Student: The target is a GIY-YIG domain-containing protein. Its site is mostly helical, with charged side chains alongside methionine and aromatic residues.

The target sequence is: MNYTYILRCRDGSLYTGWTNNLEKRLACHNEGKGAKYTRARRPVELAYYETFQTKEEAMRREWEIKRMTRAGKILLIEKQWKSGKK

The starting antibody Fv is: VH: QITLKESGPTLVKPTQTLTLTCSFSGFSVSSDDVVVGWIRQPPGKALEWLALIMKDKFKSHTTSLKTRLTISKDTSKNQVVLTMTNMDPVDTATYYCARARDVEDSSNWAFAIWGQGTTVTVSS VL: ELVLTQPPSVSAAPGQKVTISCSGSSSMTDEYLISWYQQLPGTAPKLLIYDYDDRPSGIPDRFSGSKSGTSATLGITGLQTGDEADYYCGTFDTRLGGYVFGGGTELTVL

A model of the two together, with the target as the first chain:
Amino acid sequence: MNYTYILRCRDGSLYTGWTNNLEKRLACHNEGKGAKYTRARRPVELAYYETFQTKEEAMRREWEIKRMTRAGKILLIEKQWKSGKK
Amino acid sequence: QITLKESGPTLVKPTQTLTLTCSFSGFSVSSDDVVVGWIRQPPGKALEWLALIMKDKFKSHTTSLKTRLTISKDTSKNQVVLTMTNMDPVDTATYYCARARDVEDSSNWAFAIWGQGTTVTVSS
Amino acid sequence: ELVLTQPPSVSAAPGQKVTISCSGSSSMTDEYLISWYQQLPGTAPKLLIYDYDDRPSGIPDRFSGSKSGTSATLGITGLQTGDEADYYCGTFDTRLGGYVFGGGTELTVL
């Protein structure tokens, strides 16, 4: 299973990534073993995710989300919370 | 030791198709995580990225040359192949292949390992 | 489209410090990570700095990178004549799904 996700950082900024294991990846980010962007902005929390069967789908979705404005990313997060997903 | 080496013709006539091969030593190109790109440099000019590939469904090409470029992996020969159609004298350059750093959770690549380059001249 | 702009040339004396700037166009954000490449005369480029300020193994610490607002900066201290080279910044442009290099900076050590 593959995931495209958005983290909310300590300073309120948003980080987009992909992974095959959300729990492990979130722990890596908070341990400072994740991405350069998140290392200085810990703690981070999972704000949004999507599930895909293939790595390519998750990585292409990462590209799409990284093209969005902050407002667009916030809309994704809000729609997922409104639907009851976590 | 990881190494890359470009090979192909050094002289091509205008309108001909250029085929360049990047051969690898010290790793397998068949890994889905290995990202390889092609970069060229005309004499005395800046580097220009041409294309990259991770796998068949995950490749990209510079917009200005997209219709002329094809990039593929030949896993049986442990190679990456770049094809460029309709060559013109302005395409005279040194062509490099390069491998990106392994990046776990993002498409923030940097080209960490480079071949020595191969010079291609396009002339009548 | 993302464009990376560098000064065409810089110069300094041996032993001095020099900085080379790399400015992104309007789409440059915190999610973009700048790398720096050194190209010595007649050779292939070499990765010098990645992720704004990380050095690959074997790169001496007199090479440093930093970020300021919309600009990335390569710093070189204790300049040596062997540092005379072209320097390029680069980044992956997620909007196009492709890589972008700056125009290059020629460093002359006088």

How are variants compared?

Tutor: Structures and outcomes alike are computed, not measured. Each round edits the template, the best design so far. Numbering runs sequentially along each chain.

Student: What does light-chain Asp53→Trp do? The aspartate forms a salt bridge with target Lys36.

Tutor: It is expected to reduce affinity. The variant has no reliable pose, but a bulky, neutral indole presumably cannot replace the charge pairing.

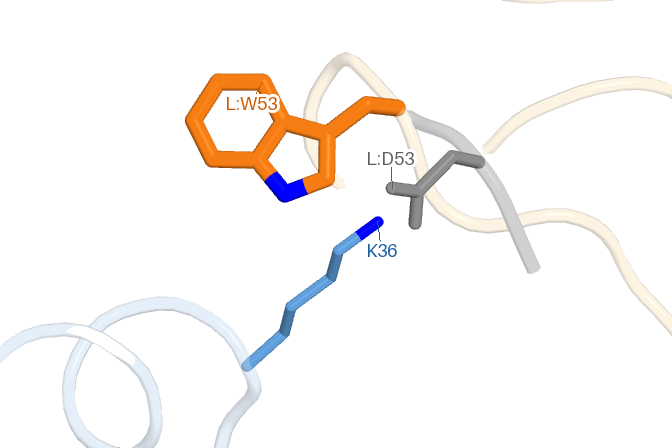
Light-chain Asp53→Trp near target Lys36, with the old side chain gray, the new one orange and target residues blue. Only one of the repeated predictions is pictured each time, with dashes for its possible hydrogen bonds; the text follows the consensus of the predictions, so the two can differ.

Student: And heavy-chain Glu104→Trp + Asp105→Gly + Ser106→Met? Both acids pair with target Arg25. Asp105 also hydrogen-bonds to target Tyr5, Tyr15, His29 and the Trp18 backbone, and Ser106 to target Lys66.

Tutor: This is a poorer predicted binder. Its contacts are uncertain; dismantling that polar network is a likely cause.

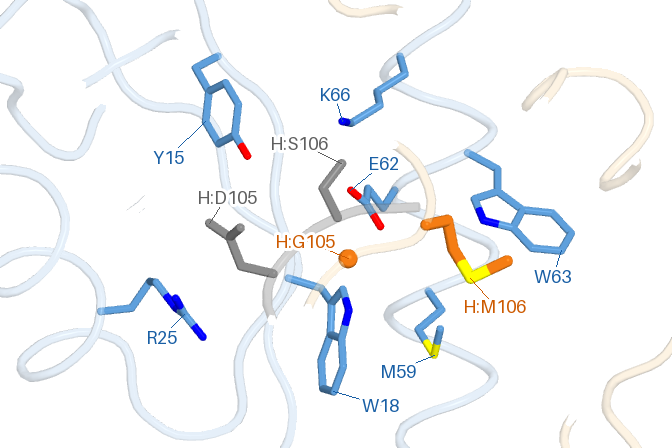
Heavy-chain Asp105→Gly + Ser106→Met near target Tyr15, Trp18, Arg25 and Lys66.

Student: What about heavy-chain Met54→Tyr + Asp105→Ser + light-chain Asp54→Glu? Met54 rests against target Lys55 and Met59, Asp105 holds that network, and Asp54 pairs with target Lys36.

Tutor: The combination is predicted to be deleterious, with no dependable pose. Serine lacks the charge to pair with target Arg25, which may contribute.

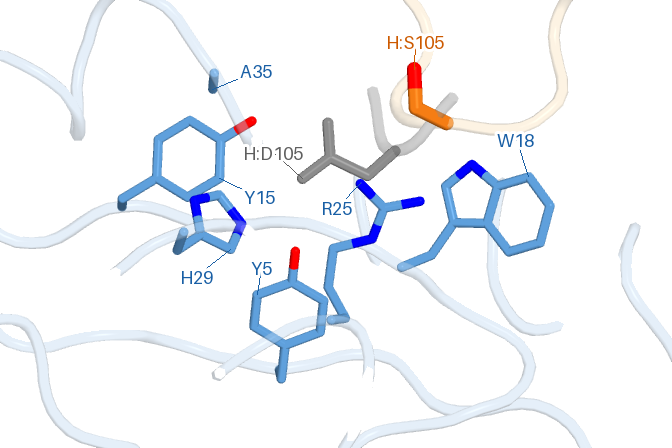
Heavy-chain Asp105→Ser near target Tyr5, Tyr15, Arg25 and His29.

Student: Take heavy-chain Met54→Trp + Glu104→Gln + Asp105→Val, replacing the methionine beside target Met59 and both partners of target Arg25.

Tutor: Expect a weaker binder. Its placement is unclear, but removing both acids probably leaves the arginine without a countercharge.

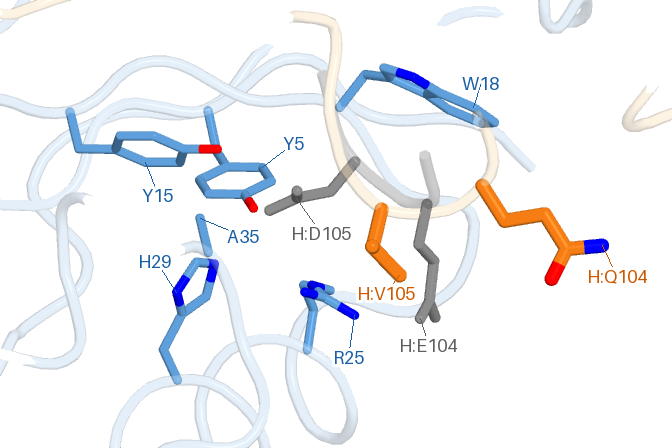
Heavy-chain Asp105→Val + Glu104→Gln, overlaid on the template's pose, near target Tyr15, Arg25 and His29.

Student: Heavy-chain Phe58 lies against target Met59 and Trp63. How does Phe58→Trp fare?

Tutor: It is expected to reduce affinity. No trustworthy pose emerges; the larger ring may fit this hydrophobic patch poorly.

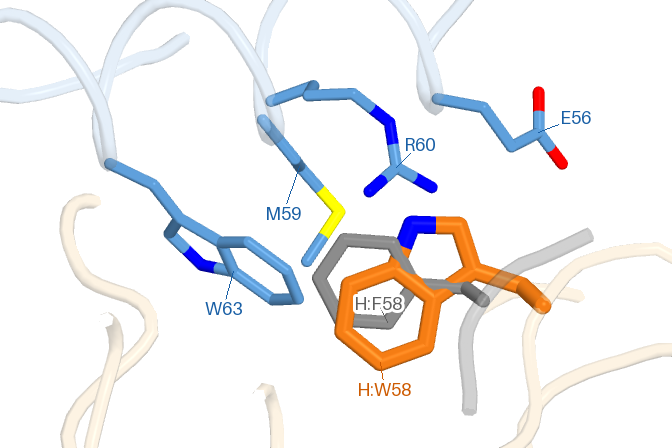
Heavy-chain Phe58→Trp near target Glu56, Met59, Arg60 and Trp63.

Student: And heavy-chain Phe58→Met + Asn108→Tyr + light-chain Asp53→Tyr? Phe58 covers that patch, Asn108 has no steady contact, and Asp53 pairs with target Lys36.

Tutor: That is a far poorer predicted binder, without a settled pose. Losing the phenyl ring's fit and a salt bridge together could explain it, though the edits cannot be separated.

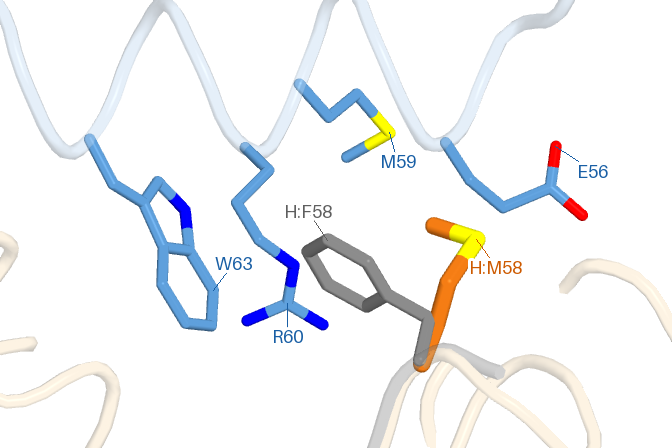
Heavy-chain Phe58→Met, overlaid on the template's pose, near target Met59 and Trp63.

Student: Heavy-chain Asp32 only grazes target Lys55. What of Asp32→Glu?

Tutor: It is predicted to be neutral. The longer acid finds no lasting contact, so apparently little is gained or lost.

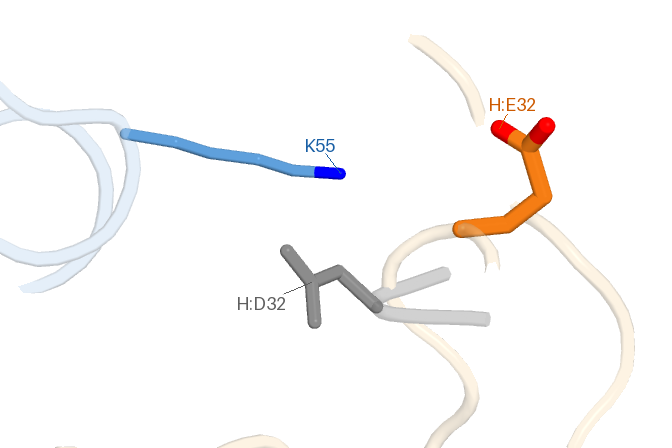
Heavy-chain Asp32→Glu near target Lys55.

Student: What about heavy-chain Glu104→Gln alone, at its salt bridge with target Arg25?

Tutor: Predicted affinity is about unchanged. Glutamine hydrogen-bonds to the arginine instead. This charge seems dispensable, pointing to the other edits in the earlier combination containing it.

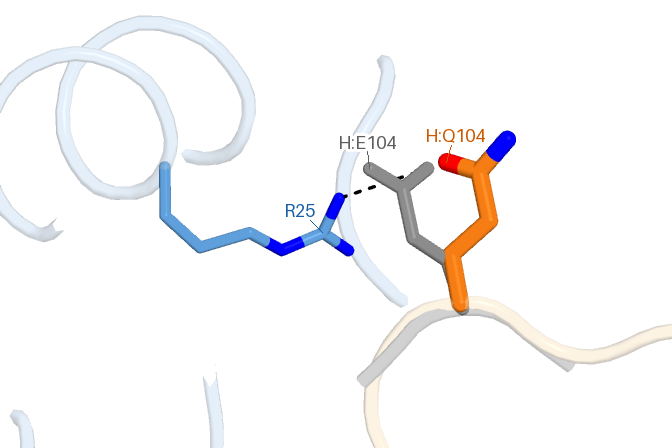
Heavy-chain Glu104→Gln near target Arg25.

Student: And heavy-chain Met54→Tyr alone, where methionine touches target Lys55 and Met59?

Tutor: It is predicted to be neutral, so the starting design remains the template. Tyrosine keeps both contacts and adds target Glu56. This suggests that heavy-chain Asp105→Ser or light-chain Asp54→Glu caused the earlier loss.

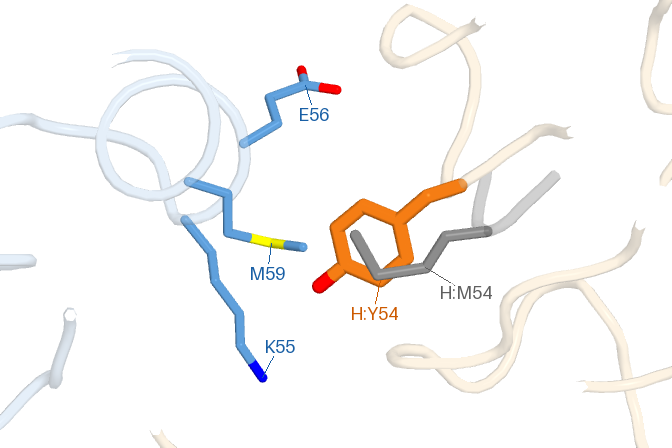
Heavy-chain Met54→Tyr near target Lys55, Glu56 and Met59.

Student: Consider heavy-chain Ser107→Phe + light-chain Asp54→Tyr + Arg95→Gln. Ser107 hydrogen-bonds to target Glu62 and Trp63, Asp54 pairs with target Lys36, and light-chain Arg95 touches target Arg67.

Tutor: The variant is expected to be a weaker binder. Its geometry is unresolved, but the rings plausibly sacrifice polar bonds and crowd the interface.

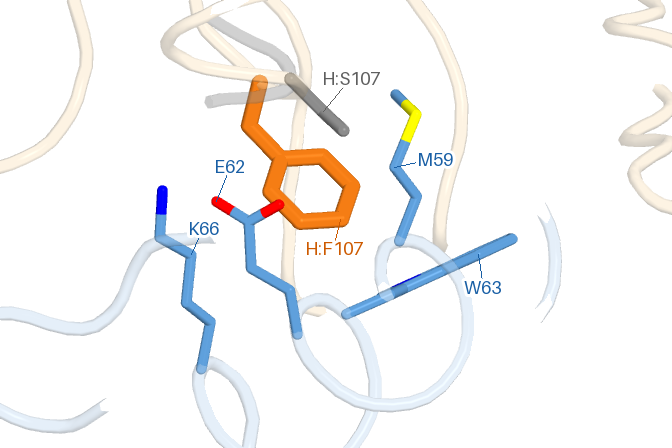
Heavy-chain Ser107→Phe near target Met59, Glu62, Trp63 and Lys66.

Student: Heavy-chain Trp109 sits against target Met59 and Trp63. What does Trp109→Phe do?

Tutor: It is expected to enhance affinity and enters the template. Phenylalanine touches only target Met59, while heavy-chain Ser60 now meets target Trp63. Light-chain Glu31 and Asp51 gain contacts with target Tyr37 and Lys36 respectively, although heavy-chain Glu104 loses its salt bridge. The smaller ring may let neighbouring loops settle closer.

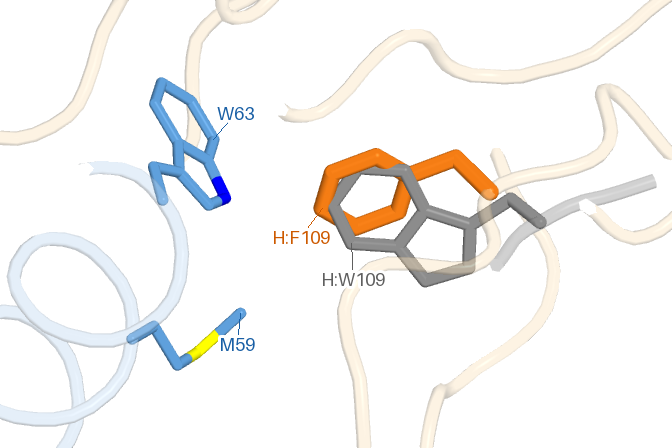
Heavy-chain Trp109→Phe near target Met59 and Trp63.

Student: And heavy-chain Met54→Leu + Asp102→Phe + light-chain Tyr99→Ala? Met54 now touches target Glu56 and Met59; the others lack steady contacts.

Tutor: Together they are predicted to be beneficial, and all are carried forward. Leu54 keeps target Met59, Phe102 reaches target Lys55 and Met59, and Ala99 makes no stable contact. Added hydrophobic coverage may outweigh the salt bridges lost from heavy-chain Asp33 and Lys55, but no single edit can take the credit.

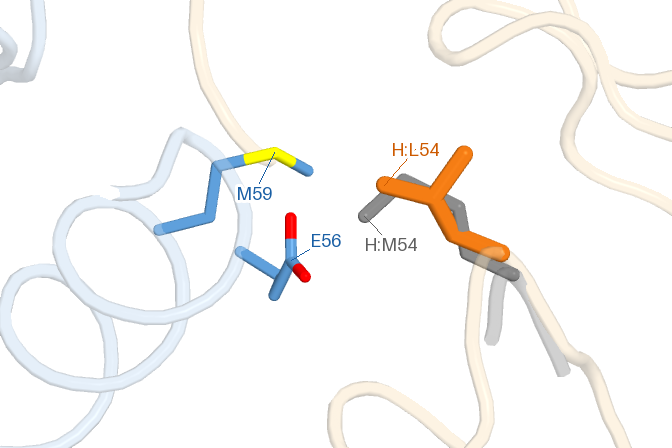
Heavy-chain Met54→Leu near target Glu56 and Met59.

Student: Heavy-chain Lys55 now leans against target Glu56. How does Lys55→Ser compare?

Tutor: It gives a better predicted binder, the new template. Serine hydrogen-bonds to target Glu56. Heavy-chain Asp32 gains a salt bridge with target Lys55, and heavy-chain Ser107 a hydrogen bond to the target Met59 backbone. A short polar residue may fit more comfortably here.

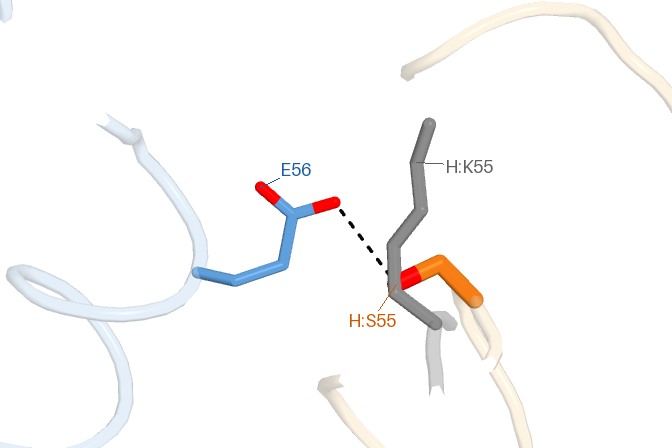
Heavy-chain Lys55→Ser near target Glu56.

Student: What about heavy-chain Ser55→Lys + Asn108→Ser + Ala110→Thr? Only Ser55 has a steady contact, with target Glu56.

Tutor: Expected affinity is about the same, and the template stays. Lysine merely brushes the glutamate. The other edits may offset the reversal, or serine's advantage may depend on context; the contacts do not settle it.

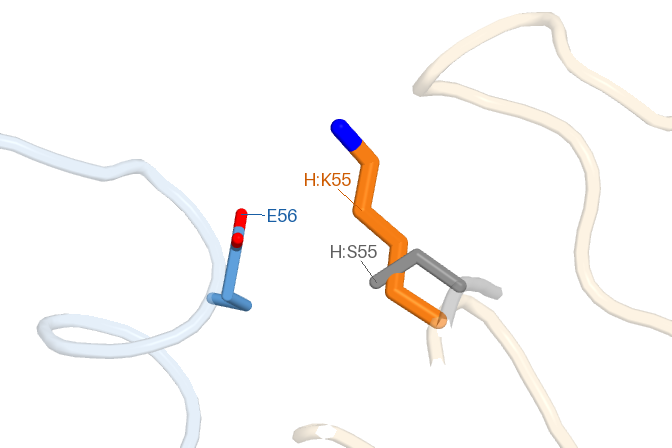
Heavy-chain Ser55→Lys near target Glu56.

Student: And heavy-chain Lys57→Asp? That lysine also lies against target Glu56.

Tutor: It is predicted to be strongly deleterious and is not kept. Asp57 has no steady contact, the pose shifts, and heavy-chain Asp56 comes close to target Glu56. Heavy-chain Asp32 also loses contacts with target Lys55. Repulsion between acids is a likely cause.

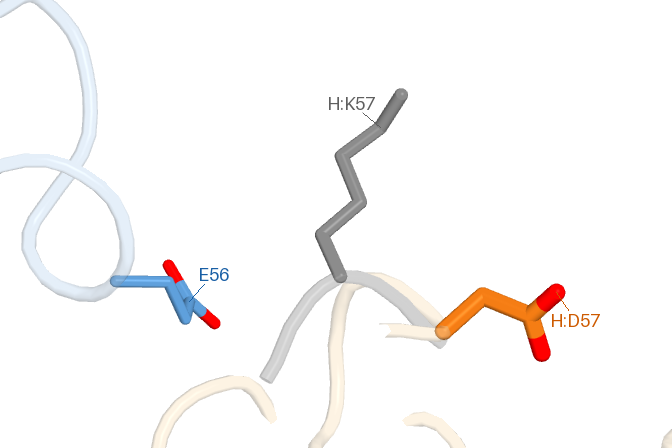
Heavy-chain Lys57→Asp near target Glu56.

Student: Which design ranks highest overall?

Tutor: The one carrying heavy-chain Met54→Leu + Lys55→Ser + Asp102→Phe + Trp109→Phe + light-chain Tyr99→Ala. It is a far better predicted binder than the start, with a confidently modelled interface.

Its sequence is: VH: QITLKESGPTLVKPTQTLTLTCSFSGFSVSSDDVVVGWIRQPPGKALEWLALILSDKFKSHTTSLKTRLTISKDTSKNQVVLTMTNMDPVDTATYYCARARFVEDSSNFAFAIWGQGTTVTVSS VL: ELVLTQPPSVSAAPGQKVTISCSGSSSMTDEYLISWYQQLPGTAPKLLIYDYDDRPSGIPDRFSGSKSGTSATLGITGLQTGDEADYYCGTFDTRLGGAVFGGGTELTVL

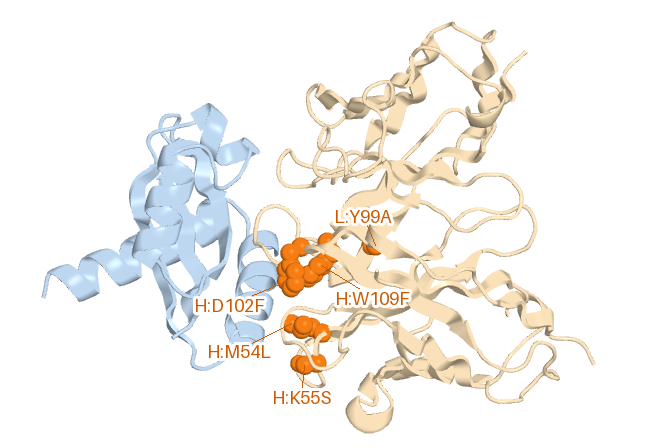
The final complex, with the target pale blue, the binder pale orange and side chains differing from the start as orange spheres.

Student: So what does this target want from a binder?

Tutor: The predictions favor moderately sized hydrophobic side chains around target Met59 and Trp63: heavy-chain Leu54, Phe58 and Phe102, alongside light-chain Phe92. Phenylalanine is preferred to tryptophan at heavy-chain 58 and 109.

Around that patch, they favor acids facing basic residues, with heavy-chain Asp105 at target Arg25 and light-chain Asp53 and Asp54 at target Lys36. Small hydrogen-bonding residues suit the target's acids, with heavy-chain Ser55 at target Glu56 and heavy-chain Ser107 at target Glu62. Support for heavy-chain Leu54, Phe102, Asp105 and Ser107 and light-chain Asp54 comes only from combined edits.

They disfavor swapping these polar anchors for bulky rings and, especially, placing an acid at heavy-chain 57 beside target Glu56.